Designing a minibinder against a Bacteroidales phage integrase SAM-like domain-containing protein

The target is a phage integrase SAM-like domain-containing protein from Bacteroidales, or possibly one domain of it.

Target sequence: MKNHNDTVSAPEALTIEDSNQAAPNVIDPAPTAEETISEPSEYEVMRTNAIAKKNHVIQTKLEKALNYTKQTMVAYMSEEDLNRLYAYIVEYSSGDTLQKISPVKVDSQLKSIDIMYFGWNIGKAFGRKRVHTATFIKNVFAHTLRDLEISTIEHKMSHTESVCHIKLNGNLS

Starting binder sequence: SRREELAAAAKELFDFRRELHRVPDEFQAENPDGSREAARIFAEMSERYNGFLQAYRRTFRAYRAEQ

Predicted complex (target, then binder):
Amino acid sequence: MKNHNDTVSAPEALTIEDSNQAAPNVIDPAPTAEETISEPSEYEVMRTNAIAKKNHVIQTKLEKALNYTKQTMVAYMSEEDLNRLYAYIVEYSSGDTLQKISPVKVDSQLKSIDIMYFGWNIGKAFGRKRVHTATFIKNVFAHTLRDLEISTIEHKMSHTESVCHIKLNGNLS
Amino acid sequence: SRREELAAAAKELFDFRRELHRVPDEFQAENPDGSREAARIFAEMSERYNGFLQAYRRTFRAYRAEQ
Repeated sequence: MKNHNDTVSAPEALTIEDSNQAAPNVIDPAPTAEETISEPSEYEVMRTNAIAKKNHVIQTKLEKALNYTKQTMVAYMSEEDLNRLYAYIVEYSSGDTLQKISPVKVDSQLKSIDIMYFGWNIGKAFGRKRVHTATFIKNVFAHTLRDLEISTIEHKMSHTESVCHIKLNGNLS
Repeated sequence: SRREELAAAAKELFDFRRELHRVPDEFQAENPDGSREAARIFAEMSERYNGFLQAYRRTFRAYRAEQ
């Protein structure tokens, strides 16, 4: 029985939020016959808040990146390819190395520099090194970028060009 | 189809994203000192978002296995 009442019996269900596993061997006080009260300590409240805020920051970065991706790319991609791009970004955000991916297709209006700027914006949002970001977009956008060396992509991804559809925007706005 | 399932999972994730920020931020602004209830709301919203995220990852893996 879980419960967050002002005054209430019963221990929490002992699975805790995102940062948690319920401790496998949670020690609860035995309920008294009159009532069962289980209130988290002030320390436990502070700990839960700190963990939740940390998780919120991480999830906010991913949400911003996915929203930016939709807003930026919807005009240039089919729904199916855009949904795959979302999944690749989710894997990228968790630090997983993408393996055996099928590249996404983009409208020919988007040039290599546009894709590089998109990549820079995503990588900046997650604090990734340029080499990791360049590797990511070269694999995901291989139809456009396969012939470019990683070092070329790294070098170009933060340079301003006079003609581009996607602009550098480290704030994903 | 797997393609339709992936699109539906993406929609669920995007629809929830607005609540991920709005509800905790609004509640914290009204309750700046932090409270047991604020802690629960933040934890609950994070956990629900992670649930949608994991469902999306599972759906994508199934989609990919059929390609």

Every structure and every change in binding described here is a computed prediction, and nothing has been measured.

1. Q: What happens when the starting binder takes the swap P24H in helix 1? A: The design ranks lower, and the start remains the running best. Histidine usually suits a helix better than proline does, but neither version can be placed reliably on the target, so there are no contacts to explain the drop.

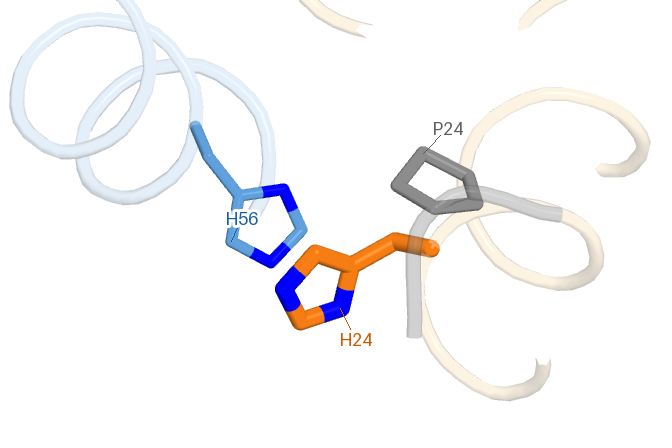
P24H near target H56, with the old side chain gray, the new one orange and the target's residues blue. Dashes in these pictures mark polar contacts in a single prediction; the text counts only contacts that most of the models share.

2. Q: How do A10I and Q28E, both in helix 1, fare together? A: They are expected to enhance affinity greatly, and both are carried forward. Where the start has no dependable pose, binder I10 now rests against target Y86, while binder E28 makes no lasting contact. A branched hydrophobic side chain is a natural partner for an aromatic ring and may help seat the binder, though neither swap can be credited alone.

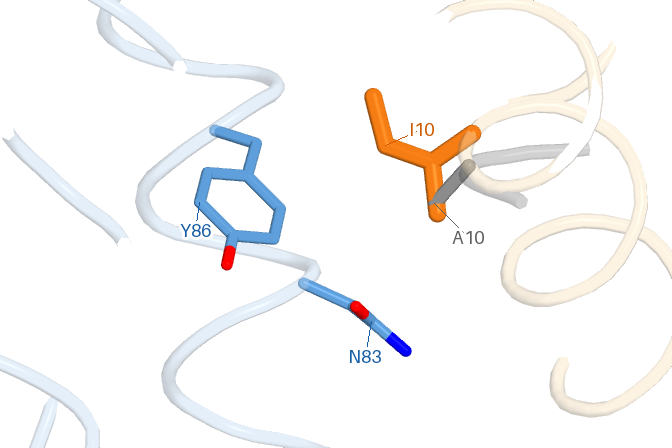
A10I with target N83 and Y86.

3. Q: What does A39G in helix 2 do? A: This design ranks far higher and becomes the running best. The alanine sits against target N49, whereas glycine only grazes target N49 and A52. Elsewhere, binder L6 meets target N83 and binder Y56 meets target Y86. Glycine normally costs a helix some stability, but losing the methyl group may let the two proteins settle closer together.

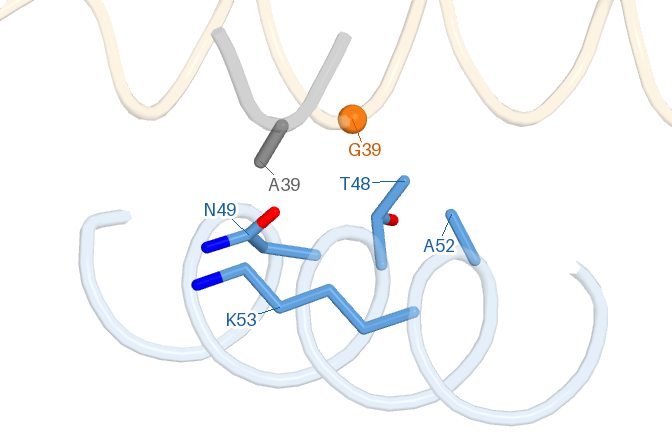
A39G with target T48, N49, A52 and K53.

4. Q: How does P24H fare on this running best? A: It is expected to reduce affinity sharply and is dropped. Both side chains lie against target H56, and histidine adds a hydrogen bond to it. The pose shifts, however: binder R17 and F60 gain contacts with target T60 and E91, while binder L6, F14 and R17 part from target N83, K70 and N67, respectively. The rearrangement seems to cost more than the new contacts return.

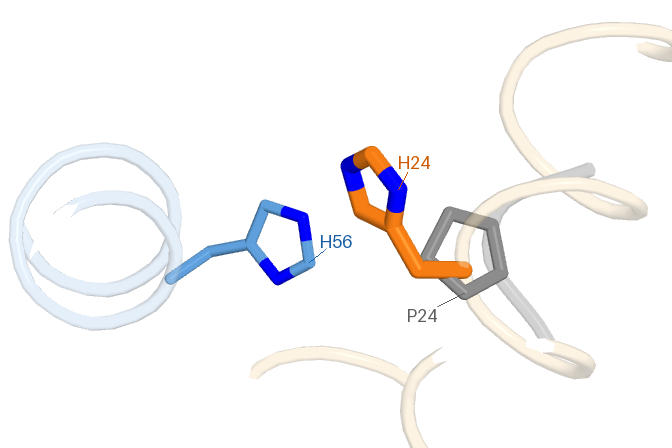
P24H beside target H56, with the old binder laid onto the new pose.

5. Q: What follows from F14W and H21S in helix 1, with Y56V and R64W in helix 2? A: The design ranks far lower, and no swap is kept. Beforehand, binder F14 touches target L66, K70 and Y86, and binder H21 hydrogen-bonds to target E63. Binder Y56 lies along target Y86, A87 and V90, and both it and binder R64 hydrogen-bond to the target's backbone. Afterward, no reliable pose emerges. Reshaping so many interface residues probably spoils the fit, but the blame cannot be divided among them.

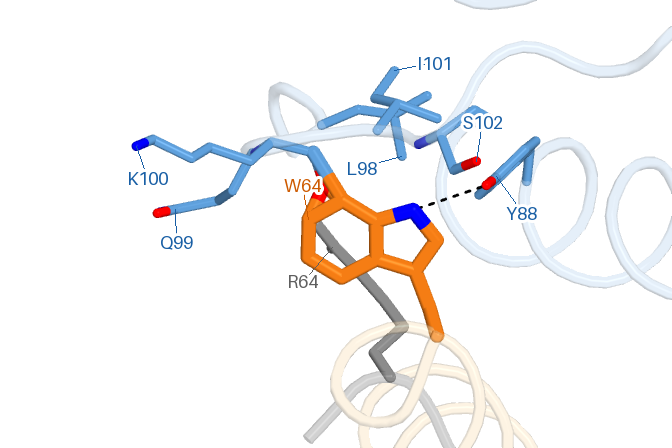
R64W with target Y88 and L98 through S102.

6. Q: What about R17Y in helix 1 paired with R64N in helix 2? A: Predicted affinity falls steeply, so the running best stands. Binder R17 forms a salt bridge with target E63 and touches target N67; the uncharged tyrosine simply leans on target L62 and E63. Binder R64 bonds to the backbone of target Q99 and K100, whereas the shorter asparagine hardly reaches target Y88 and K100. Binder L20 and F42 lose contacts too. Either swap, or both, could be responsible.

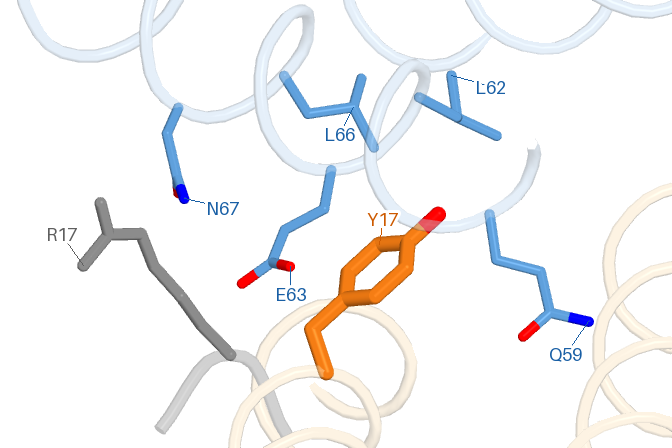
R17Y among target Q59, L62, E63, L66 and N67.

7. Q: And if R17Y comes with R3K, also in helix 1? A: This pair ranks far lower and is discarded. Lysine preserves the salt bridge from binder position 3 to target E80, but tyrosine forfeits the one to target E63. Despite some new contacts elsewhere, binder L20 again loses its hold on target H56 and E63. Suspicion falls on R17Y in this setting, although neither pairing isolates it.

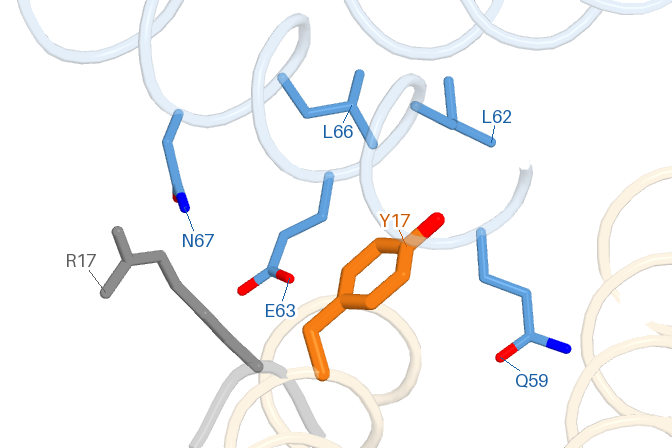
R17Y with target Q59, L62, E63, L66 and N67.

8. Q: What comes of H21S and P24H in helix 1, together with F52L and R64N in helix 2? A: The combination is expected to enhance affinity, and all four swaps join the running best. Binder S21 gives up histidine's hydrogen bond to target E63, while binder H24 adds one to target H56. Binder N64 retains backbone hydrogen bonding with target K100, though not Q99, and binder position 52 has no regular partner before or after. Meanwhile, binder R17 leaves target N67 for H56, Q59 and T60. Since P24H alone ranks lower, its companions may help accommodate it, but no single swap earns the credit.

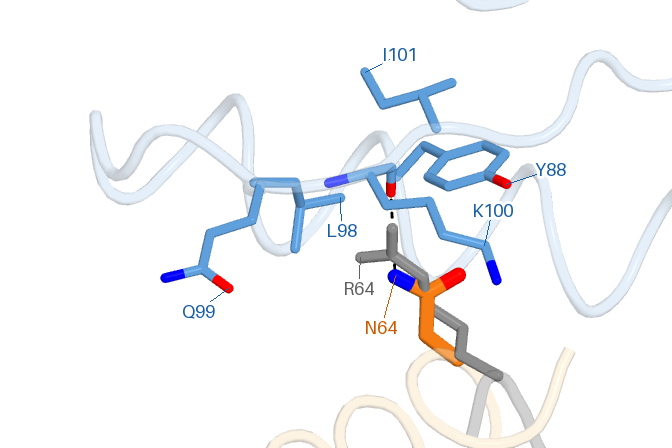
R64N with target Y88 and L98 through I101.

9. Q: What does R17Y do by itself on this background? A: It ranks higher and is carried forward. The salt bridge to target E63 and the hydrogen bond to target H56 go, but the ring spreads across target H56, Q59, T60 and E63, still hydrogen-bonding to T60. Binder F14 and L20 gain contacts with target N67 and H56, respectively. In designs 6 and 7, tyrosine reaches neither target H56 nor T60, so the intervening swaps have plausibly moved it to a better seat.

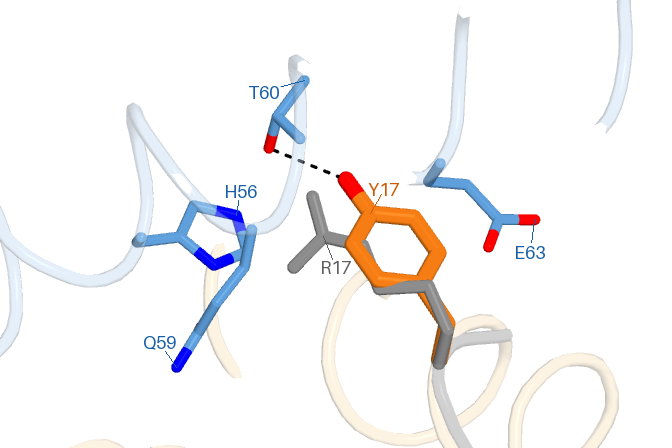
R17Y with target H56, Q59, T60 and E63.

10. Q: What is the effect of N50S in helix 2? A: Predicted affinity is about the same, and the running best keeps N50. Both side chains hydrogen-bond to target Q59, suggesting that a small hydroxyl can stand in for the amide. Binder Y17 loses touch with target Q59 at no evident cost.

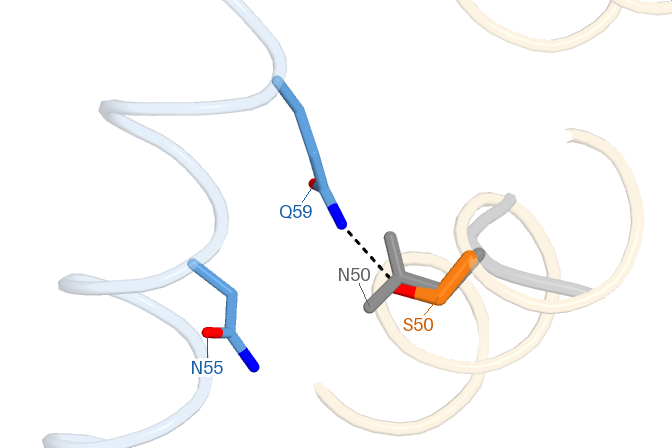
N50S with target N55 and Q59.

11. Q: How does D15S in helix 1 compare? A: It ranks about level and is not adopted. Neither aspartate nor serine engages the target consistently, which probably explains why removing the charge matters little. An added contact between binder F60 and target L98 brings no clear benefit.

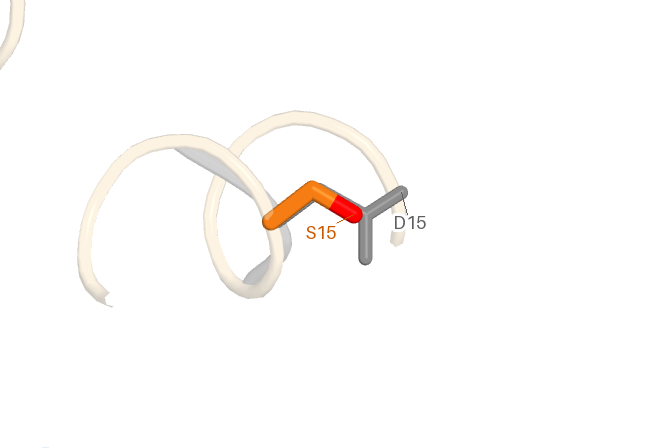
D15S, with no target residue close enough to be drawn.

12. Q: What results from F27Y in helix 1 plus R36M, R57S and R61N in helix 2? A: The set is expected to reduce affinity greatly and is left behind. Binder F27 lies against target N49 and K53, contacts that tyrosine does not sustain. At binder position 36, a salt bridge to target E39 and a hydrogen bond to the backbone of target P40 give way to methionine touching target V45. Binder S57 and N61 lose the arginines' salt bridges to target E91 and D96, and the pose shifts. Stripping positive charge opposite these acidic residues is a likely cause, though the swaps are not tested separately.

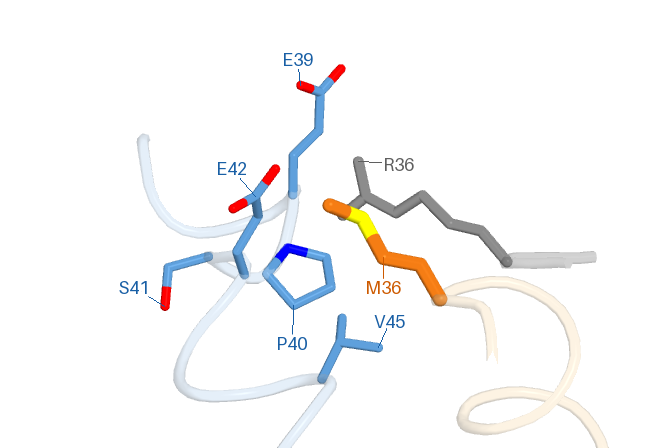
R36M with target E39, P40, S41, E42 and V45.

13. Q: Where does E12A in helix 1 leave the design? A: It ranks lower, so E12 stays. Neither residue has a persistent target partner, and direct contacts do not explain the result. The effect may be indirect: binder F14 loses target N67 and binder Y17 loses target H56 and Q59, even as binder L20 and S35 gain contacts.

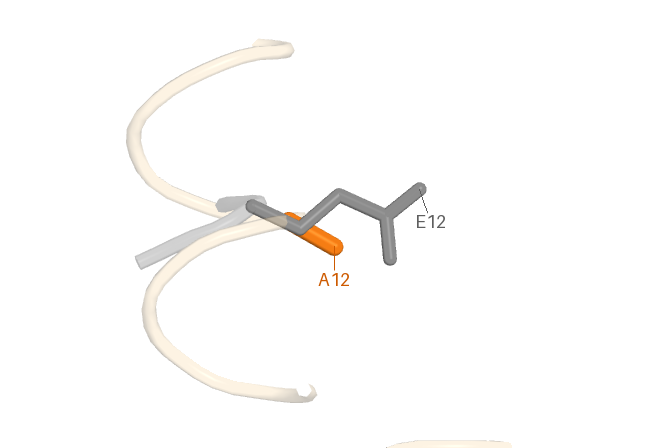
E12A, with no target residue near enough to be shown.

14. Q: What does R3Y do near the start of helix 1? A: The swap is expected to reduce affinity and is not kept. Tyrosine still touches target E80 and adds a hydrogen bond to target N83, but it cannot replace arginine's salt bridge to E80. The pose moves, and binder Y17 loses its hydrogen bond to target T60. The charge pair may help hold helix 1 in register.

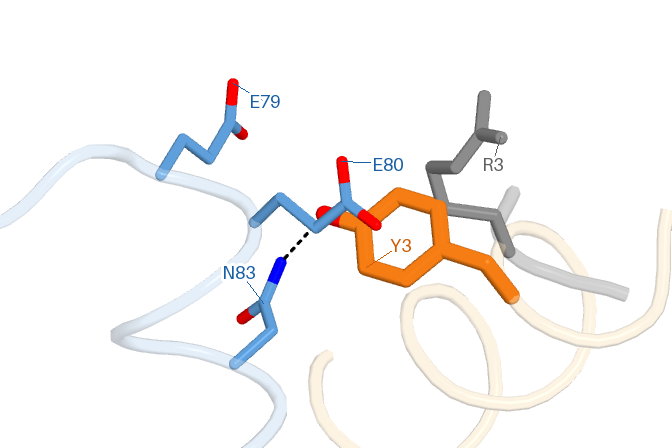
R3Y with target E79, E80 and N83.

15. Q: How does R3K fare alone? A: The ranking is essentially unchanged, and the running best retains R3. Lysine makes the same salt bridge to target E80 as arginine. Taken with R3Y, this suggests that positive charge is what counts here. It also points to R17Y as the trouble in design 7, though the background differs.

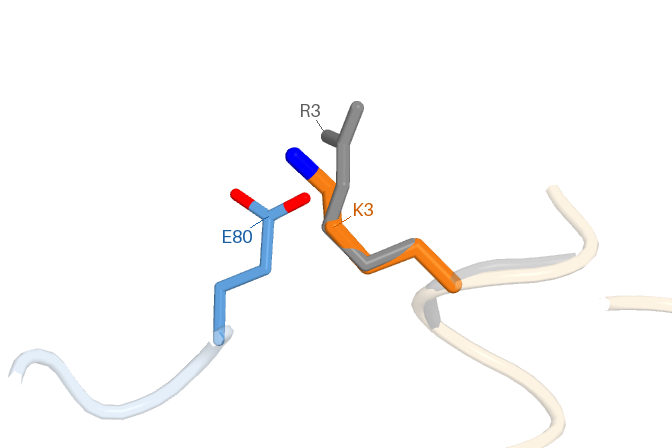
R3K beside target E80.

16. Q: What happens with A9M in helix 1? A: Expected affinity hardly moves, and the swap is set aside. Like alanine, the longer methionine finds no stable partner on the target. Binder L53 gains target V90 while binder Y63 loses target R84, changes that may offset each other.

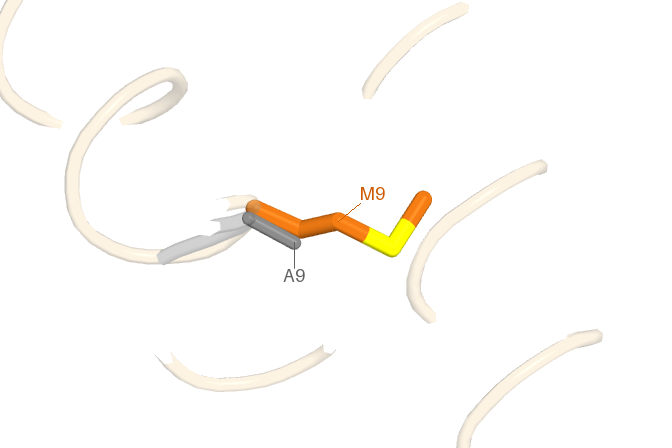
A9M, with no target residue within drawing range.

17. Q: What difference does F16L in helix 1 make? A: Very little to the ranking, so F16 remains. Neither side chain keeps contact with the target, and leucine preserves the position's hydrophobic character, which may be all it needs. Contacts come and go elsewhere with no apparent net effect.

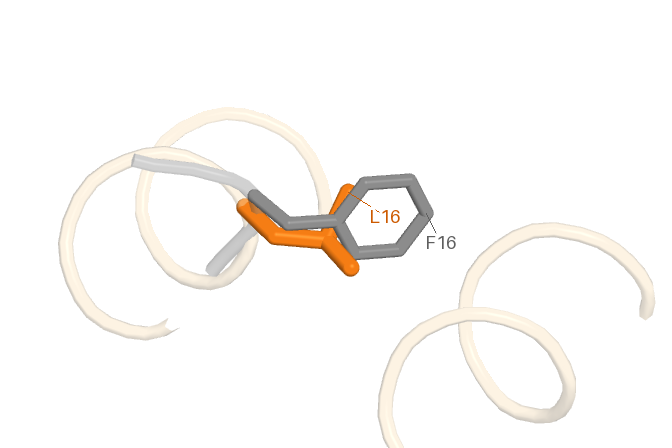
F16L, with no target residue close enough to appear.

18. Q: How does the design respond to F14L in helix 1? A: It ranks about the same, leaving the running best in place. Phenylalanine touches target E63, L66, N67 and Y86, whereas leucine keeps only L66. The ring's wider reach apparently adds little to predicted affinity.

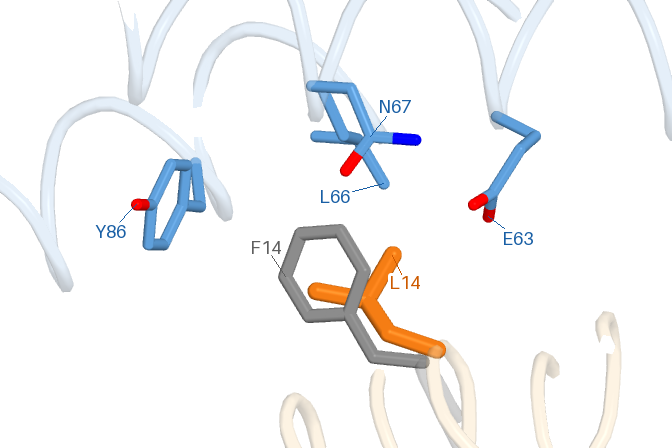
F14L with target E63, L66, N67 and Y86.

19. Q: What about F14Y at the same position? A: Modelled affinity again holds steady, and F14 is retained. Of phenylalanine's partners, tyrosine keeps only target E63. Since leucine and tyrosine preserve different contacts and fare alike, no particular contact from this position seems essential.

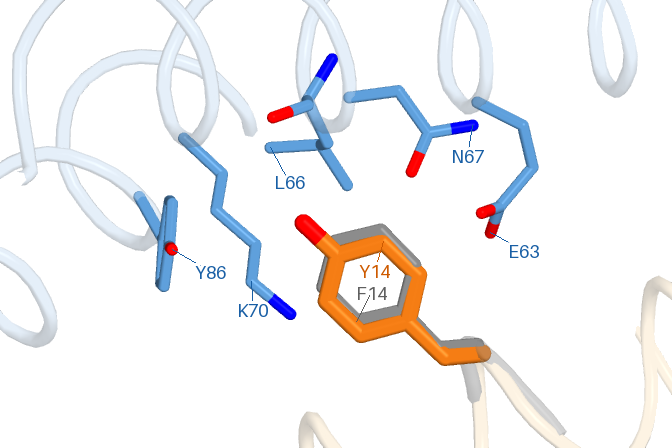
F14Y with target E63, L66, N67, K70 and Y86, the old binder laid onto the new pose.

The overall best is design 9, which ranks far higher than the start and has a confidently predicted interface. It carries A10I, R17Y, H21S, P24H, Q28E, A39G, F52L and R64N.

Final binder sequence: SRREELAAAIKELFDFYRELSRVHDEFEAENPDGSREAGRIFAEMSERYNGLLQAYRRTFRAYNAEQ

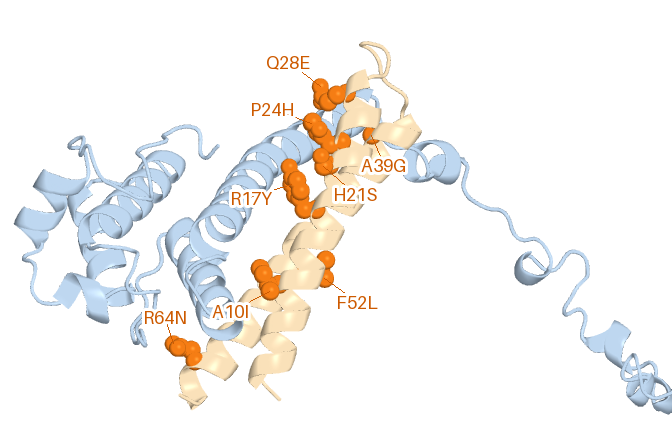
The whole final complex, with the target pale blue, the binder pale orange and the side chains that differ from the start as orange spheres.

The predictions favor a binder that meets this target's acidic patches with positive charge: arginine or lysine at binder position 3 for target E80, binder R36 for target E39, and binder R57 and R61 for target E91 and D96. The evidence for those last three comes from their contacts and one combined design. With the charges reversed, binder E28 pairs with target K53.

Along the target's helices, the models favor aromatic and hydrophobic side chains. Binder Y17 covers target H56, Q59, T60 and E63, though its benefit appears only once binder S21, H24, L52 and N64 are present. Binder L20, H24 and F42 gather around target H56, binder F27 meets target N49 and K53, and binder I10, Y56 and F60 line the target from Y86 to E91. Glycine is preferred to alanine at binder position 39, and either asparagine or serine at position 50 supplies a hydrogen bond to target Q59.

Binder positions 9, 14, 15 and 16 tolerate the single swaps tried. The predictions argue against removing the positive charges that face the acidic patches, against E12A despite its lack of direct contact, and against remodelling binder F14, H21, Y56 and R64 all at once. They also caution against judging a swap apart from its neighbors, since P24H and R17Y each appear in both lower- and higher-ranking designs.